Mutational analysis of a minibinder against MraZ

The binder covered a surface of MraZ, a transcriptional regulator from Bacillota, formed by several helices, a set of strands and neighboring loops. All structures and binding effects described here were computed, and none was measured.

Target sequence: MAMYGEFTHRVDDKGRVVLPVSMREVLGDKFVIAKSVDSTLKILYLYTRKDWENIIESAARIAAKDRNKAVYVRLLSASGKDTELDSQNRVLIPIELRNYANLGKEAVLLGYNNRVEIWNKESYFSVIPDDSVISEEQAQEYADNVAAILEEIPLA

Starting design, a 72-residue minibinder with four helices: MDELEEIYREFYERLRPFFPREAEELRRLYEDYGEDGARFFVLTTPAGPDPLLRALLSALYAALEAYRARRR

The predicted pose of the binder on its target:
Amino acid sequence: MAMYGEFTHRVDDKGRVVLPVSMREVLGDKFVIAKSVDSTLKILYLYTRKDWENIIESAARIAAKDRNKAVYVRLLSASGKDTELDSQNRVLIPIELRNYANLGKEAVLLGYNNRVEIWNKESYFSVIPDDSVISEEQAQEYADNVAAILEEIPLA
Amino acid sequence: MDELEEIYREFYERLRPFFPREAEELRRLYEDYGEDGARFFVLTTPAGPDPLLRALLSALYAALEAYRARRR
Repeated sequence: MAMYGEFTHRVDDKGRVVLPVSMREVLGDKFVIAKSVDSTLKILYLYTRKDWENIIESAARIAAKDRNKAVYVRLLSASGKDTELDSQNRVLIPIELRNYANLGKEAVLLGYNNRVEIWNKESYFSVIPDDSVISEEQAQEYADNVAAILEEIPLA
Repeated sequence: MDELEEIYREFYERLRPFFPREAEELRRLYEDYGEDGARFFVLTTPAGPDPLLRALLSALYAALEAYRARRR
């Protein structure tokens, strides 16, 4: 089951955030919290362990082909931390990660597929594309593309 | 054209009109690193508030997982 949803939740004084049920059902009790790799957007991820291992494996194979990336792979690997939900279904976001993502009293949790993005509230709502004002024809093409993507997964 | 190349081209062309920055990053990673590049892209690229980008990244993730499963 894929997770979906966008939630604005309170970050408590200790850095805890309630994880909605749709996200808990996919992530399970234990998962990985990590920083984004793209420095343009300072966000946090909650990954399943499987997806985190896939990231590390792909990065390691990239580093094997490109020696200049080996330092990057080491830093990426060190950035992820195993974490788990407490008895009240909250994830603790350590202070260094809250500072990285500029989290205040509220955060946006966005779930899609198998991961959660955790955003500064103001940053999340400022990312709306500048050209989000689109023609009716473009809007229809957008909708058609979504429908086609959801139906056209390549098969053997 | 092999199946991985078809996956790459499909998603590049769908991203490019609306998300040119993301399309270019996918192209660069795929051309340099193949499947590893595409997988790294989809697992690390933020989706943010745009539902089309979320749909495209989710579909690319699913396509790459299916491709991997068929090769095991």

Each round mutated the best design so far, termed the baseline. Mutations are always in the binder, and MraZ residues are marked as the target's.

Round 1. Y33->L + L43->Q + P46->A was predicted to bind worse than the baseline, the starting design. L33 lost the tyrosine's hydrogen bond to target D66, Q43 kept its backbone bonds but left target D51 and N54, and A46 no longer rested against target L41 and I43. The whole binder also shifted, so no single loss could be blamed.

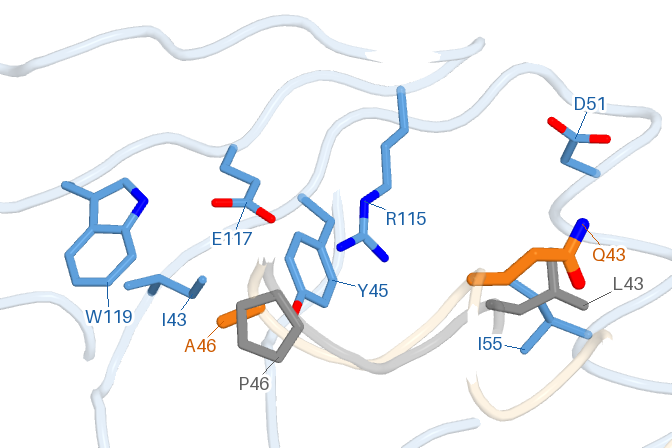
L43->Q and P46->A near target I43, Y45, D51 and I55, with old side chains gray, new ones orange and target residues blue. These views use one predicted model apiece and draw its polar contacts as dashes; only those that persist from model to model count as bonds in the text.

Round 2. The affinity of F40->I + A47->E + R54->F was estimated to be lower than the baseline's. In helix 3, I40 did not reach target A59, I62 or L76 as the phenylalanine had. Loop residue E47 brought a negative charge beside target E117, a likely repulsion, and F54 exchanged target L110 for M3.

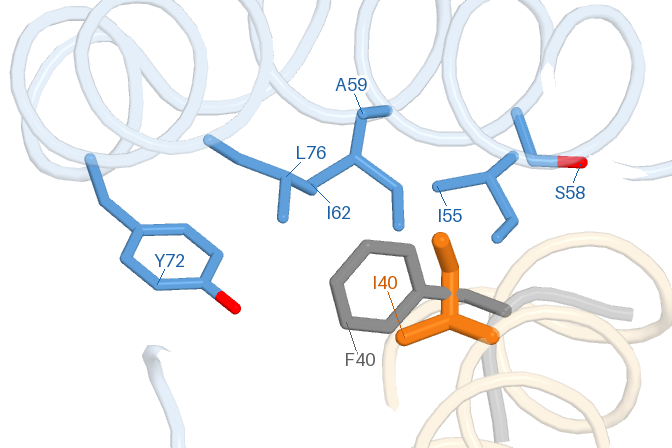
F40->I with target I55, S58, A59, I62 and L76.

Round 3. With E10->K + R68->I, predicted affinity was essentially unchanged. In helix 1, K10 turned an unfavorable pairing with target E152 into a salt bridge. I68 gave up both a hydrogen bond to target N54 and a likely repulsion from target R61. These effects may have canceled, and the baseline was kept.

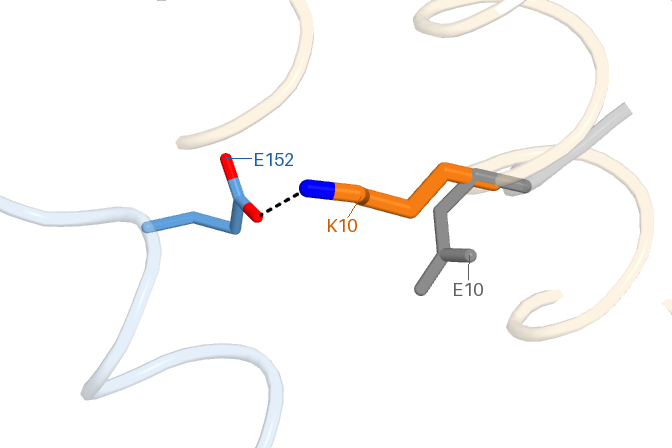
E10->K with target E152.

Round 4. A47->S + E65->D was judged a worse binder in the model. S47 added a hydrogen bond to target E117 but lost the alanine's contact with target Y112. In helix 4, the shorter D65 apparently could not sustain the salt bridge to target K50.

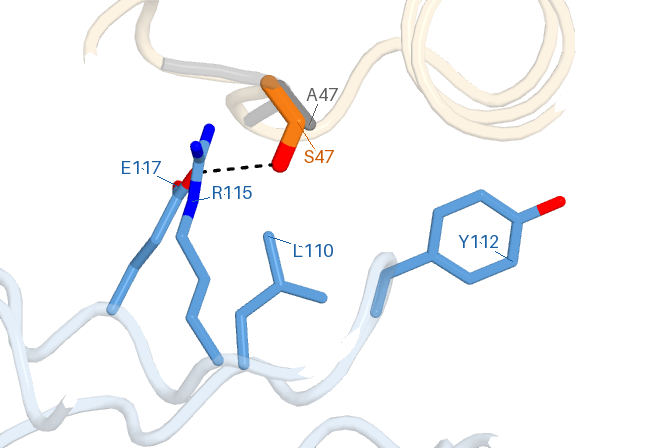
A47->S with target Y112, R115 and E117.

Round 5. Estimated affinity for P49->S + D50->N + L52->F was far below the baseline's. S49 kept target Y124 but lost V127, while N50 settled against target P129. F52 spread onto target A139 and V146 but lost the backbone hydrogen bond to target Y142. Removing a rigid proline beside a bulkier residue may have disturbed the entry into helix 4.

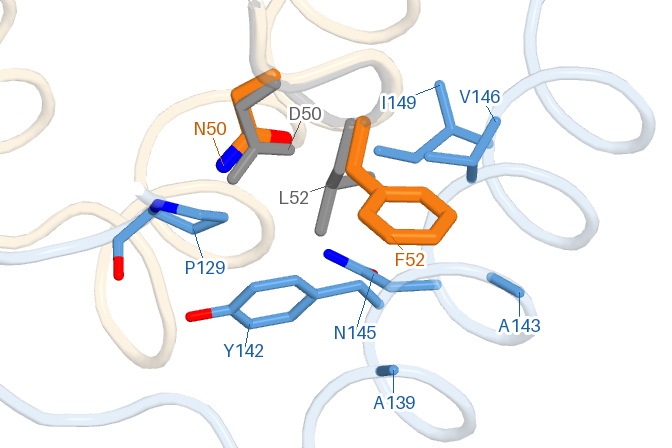
L52->F and D50->N with target P129, A139, Y142 and V146.

Round 6. E10->D + Y33->F + L57->Q lowered predicted affinity. D10 made no lasting contact. In helix 2, F33 stayed against target I62 and D66 but lacked the hydroxyl that had bonded to D66. Q57 gained a hydrogen bond to target R115, which may not have repaid the cost of placing an amide where leucine had been.

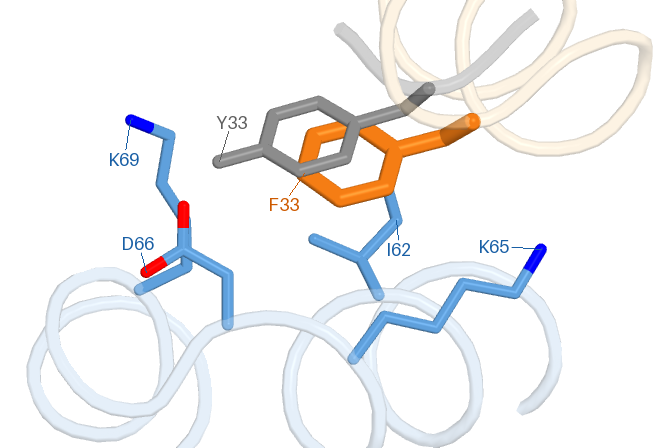
Y33->F with target I62, K65, D66 and K69.

Round 7. E10->M + A47->G was predicted to bind better than the baseline. M10 removed the negative charge near target E152 without forming a stable contact in this model. G47 kept the backbone hydrogen bond to target E117 and added one to target Y112, perhaps because the absence of a side chain let the loop approach the strands. Both mutations entered the baseline.

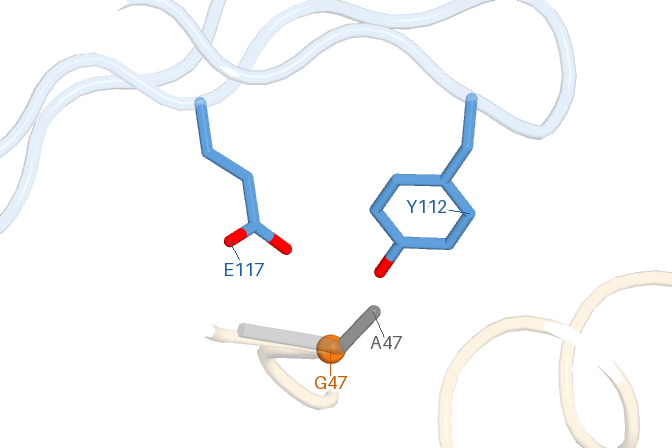
A47->G with target Y112 and E117.

Round 8. The affinity of T44->R + P49->R was estimated to be lower than the baseline's. R44 gained a salt bridge to target D38 and hydrogen bonds to target K35 and Y47. R49 bonded to the backbone of target F125 and V127 but left I128. The added bonds did not explain the result, though desolvating the arginines or losing the proline's rigidity could have.

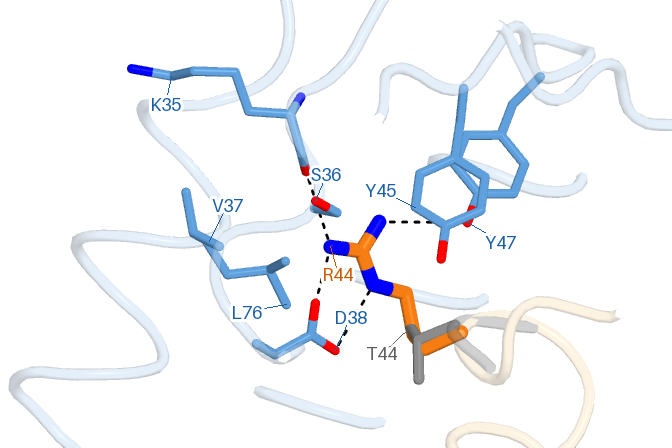
T44->R with target K35, D38, Y45 and Y47.

Round 9. With R39->I + Y61->R, predicted affinity rose. I39 lay against target S58, which the arginine had only grazed. In helix 4, the binder's new R61 replaced the tyrosine's hydrogen bond to target D51 with a salt bridge and also bonded to the backbone of target N113. A positive charge plausibly suited this acidic, polar spot, although its effect was not isolated. Both mutations were carried forward.

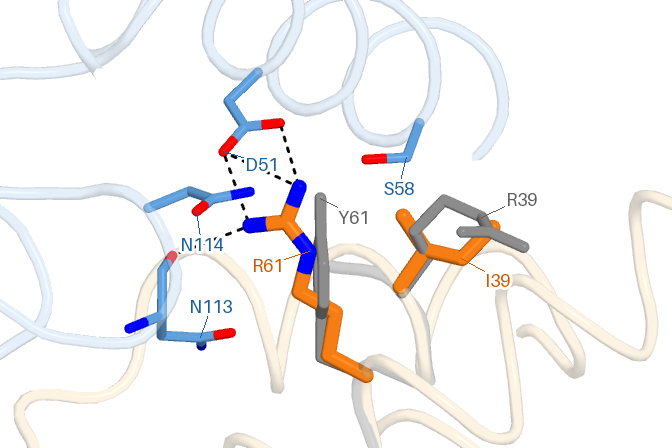
Y61->R and R39->I with target D51, S58, N113 and N114.

Round 10. F40->L + D50->Q + S58->E was judged a better binder in the model. L40 lost target L76 but added S58 and held I55, A59 and I62, a wider reach than isoleucine had managed. Q50 met target V127 and D130, where the aspartate had no regular partner. The binder's E58 extended to target Y112 and hydrogen-bonded to the backbone of target N113. All three joined the baseline, with the credit undivided.

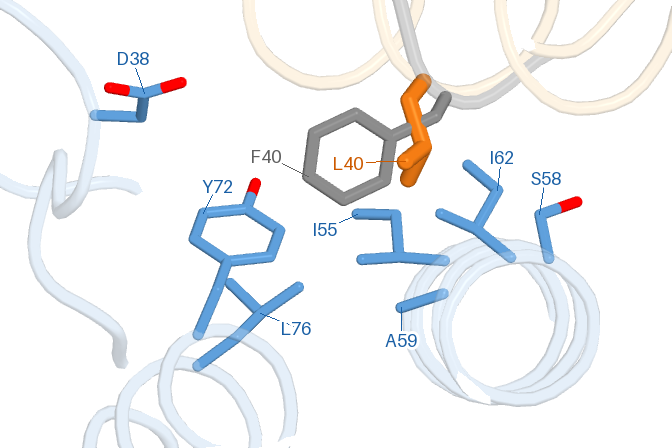
F40->L with target I55, S58, A59, I62 and L76.

Round 11. Estimated affinity for E6->S + T44->I was close to the baseline's. S6 lost contact with target P154. I44 moved off target I55 but kept the backbone hydrogen bond to target Y45, suggesting that neither lost side-chain contact was essential. The mutations were not adopted.

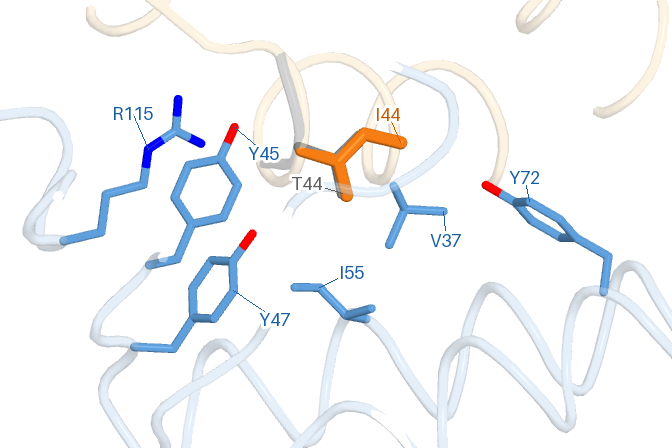
T44->I with target Y45, Y47 and I55.

Round 12. L43->A + L52->F lowered predicted affinity. A43 preserved the backbone bonds to target Y47 and R115 and still touched target I55, though with less nonpolar surface. F52 lost target I134 and A139 and the backbone bond to target D130. As in round 5, the ring may have fitted this site less well than leucine.

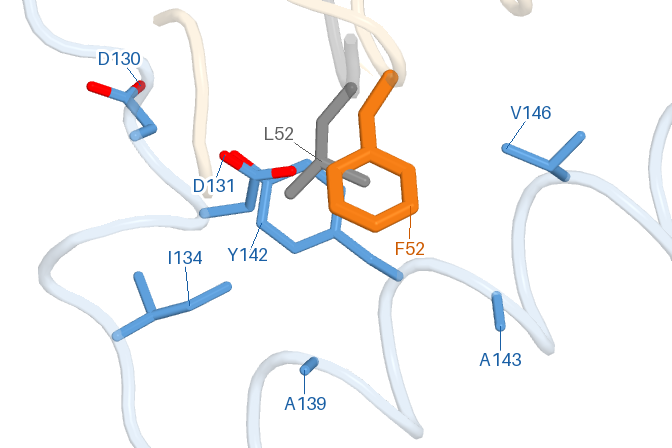
L52->F with target D130, I134, A139 and Y142.

Round 13. E6->Y + F18->D was predicted to bind far worse than the baseline. Y6 gained contacts along target E152, I153 and P154. The loop residue F18 had lain against target I134, Q138 and Y142, whereas D18 only brushed target D130. Trading an aromatic ring for a charge at this largely nonpolar patch was the likelier cause. V42 also lost its backbone bonds to the target.

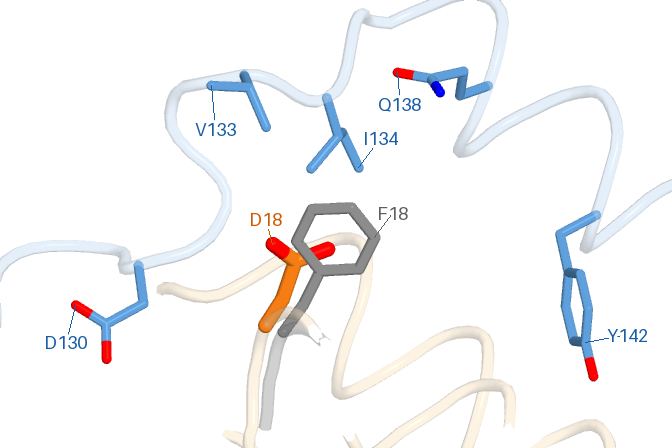
F18->D with target D130, I134, Q138 and Y142.

Round 14. The affinity of F11->M + P49->F was estimated to be lower than the baseline's. M11 lost target I149. The proline had sat against target W119, Y124 and V127, but F49 reached only Y124, and the neighboring Q50 and P51 lost contacts too. The compact proline ring may have shaped the loop in a way phenylalanine could not.

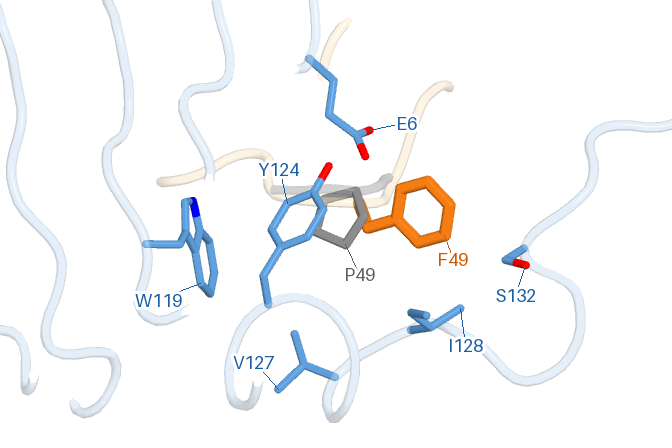
P49->F with target W119, Y124 and V127.

Round 15. With F11->Y + P51->E, predicted affinity fell sharply. Y11, like methionine before it, failed to hold target I149. P51, at the start of helix 4, had rested against target D131, while E51 only skimmed target Y142. A glutamate was probably unwelcome near the acidic target D130 and D131. Elsewhere, F18 lost target I134 and F19 lost target D130.

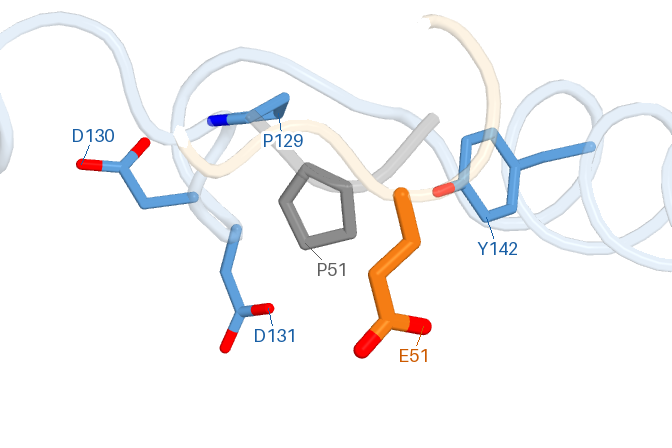
P51->E with target D130, D131 and Y142.

Round 16. R14->I + Y33->M + R61->F was judged a much worse binder in the model. I14 stayed against target N145 and I149 but lost the backbone hydrogen bond to target Y142. M33 lost target D66, and F61 gave up the salt bridge to target D51 and the bond to target N113. Each substitution thus removed polar bonding, and the losses may have compounded.

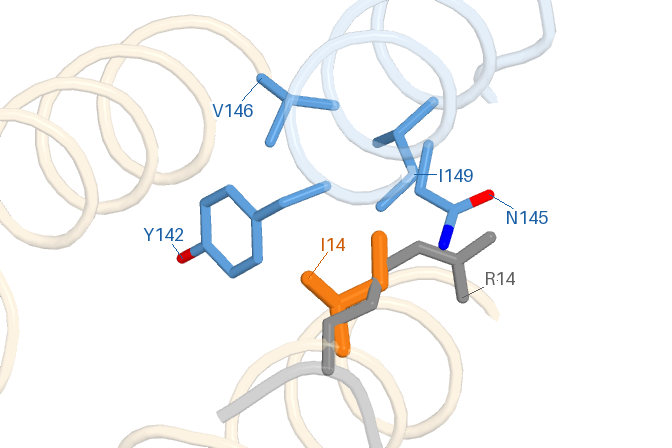
R14->I with target Y142, N145 and I149.

Round 17. Estimated affinity for E3->R + A55->L was about equal to the baseline's. R3, near the binder's N-terminus, leaned against target P154. L55 reached target Y142, A143 and V146, where alanine had made only a glancing contact. The larger contact area brought no evident benefit, and the baseline stood.

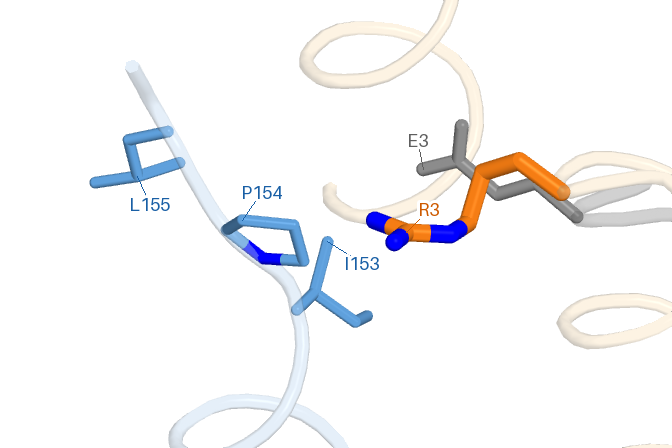
E3->R with target I153, P154 and L155.

Round 18. R14->K + L40->M neither raised nor lowered predicted affinity appreciably. K14 lost target N145 but retained I149 and the backbone bond to Y142, consistent with a conservative exchange. M40 kept target I55 and S58 but lost A59 and I62, so the wider reach of leucine was apparently not essential. Neither mutation was kept.

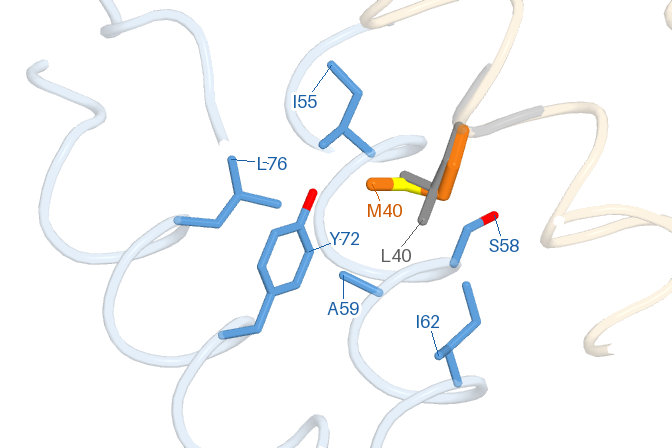
L40->M with target I55, S58, A59 and I62.

Round 19. E3->R + L57->K was predicted to bind worse than the baseline. R3 now formed a salt bridge with target E152. K57 lost the leucine's contact with target Y112 and placed a positive charge near target R115. Because E3->R had appeared in a neutral variant in round 17, repulsion at position 57 was the more plausible cause.

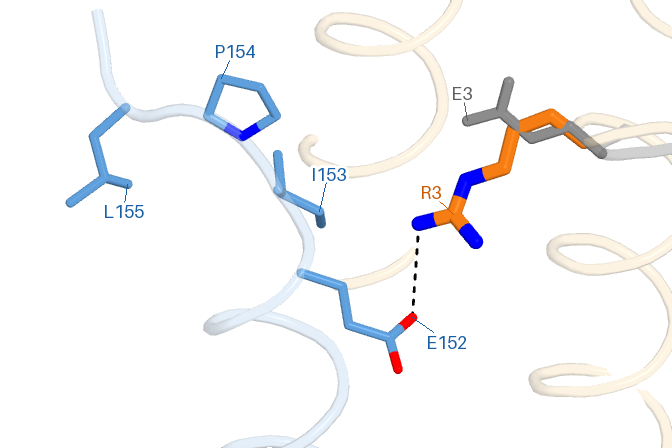
E3->R with target E152, I153 and P154.

The best design was that of round 10, carrying E10->M + R39->I + F40->L + A47->G + D50->Q + S58->E + Y61->R. It was predicted to bind far better than the starting design, and its interface was modelled with confidence.

Final design: MDELEEIYRMFYERLRPFFPREAEELRRLYEDYGEDGAILFVLTTPGGPQPLLRALLEALRAALEAYRARRR

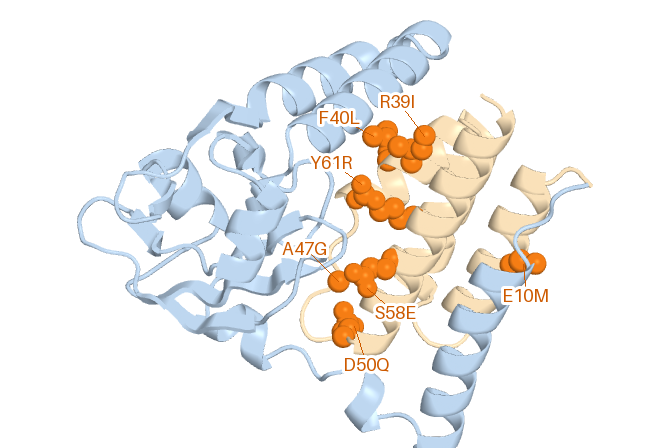
The final complex, with the target pale blue, the binder pale orange and side chains that differ from the start as orange spheres.

Because mutations were tested in groups, preferences at single positions remain inferences. At the center of the interface, the predictions favored backbone hydrogen bonds from binder residues 42 to 48 to target Y45, Y47, Y112, N113, R115 and E117. Glycine suited position 47, and proline suited 49 and 51. Around this core they favored nonpolar side chains: F11 against target I149, F18 and L52 against target I134 and Y142, L40 and L43 against target I55, and L57 against target Y112. They also favored an uncharged M10, which touched target I149 in the final model, and polar partners in specific places: Y33 for target D66, Q50 for target D130, E58 for the backbone of target N113, and the binder's R61 for target D51.

The predictions argued against acidic residues at binder positions 18, 47 and 51, near the target's own acidic groups, and against polar or positive residues at 57. Phenylalanine at 52 and every replacement of F11, Y33, L43 or P49 also appeared only in variants predicted to bind worse. Extra contacts or salt bridges alone did not reliably improve computed binding.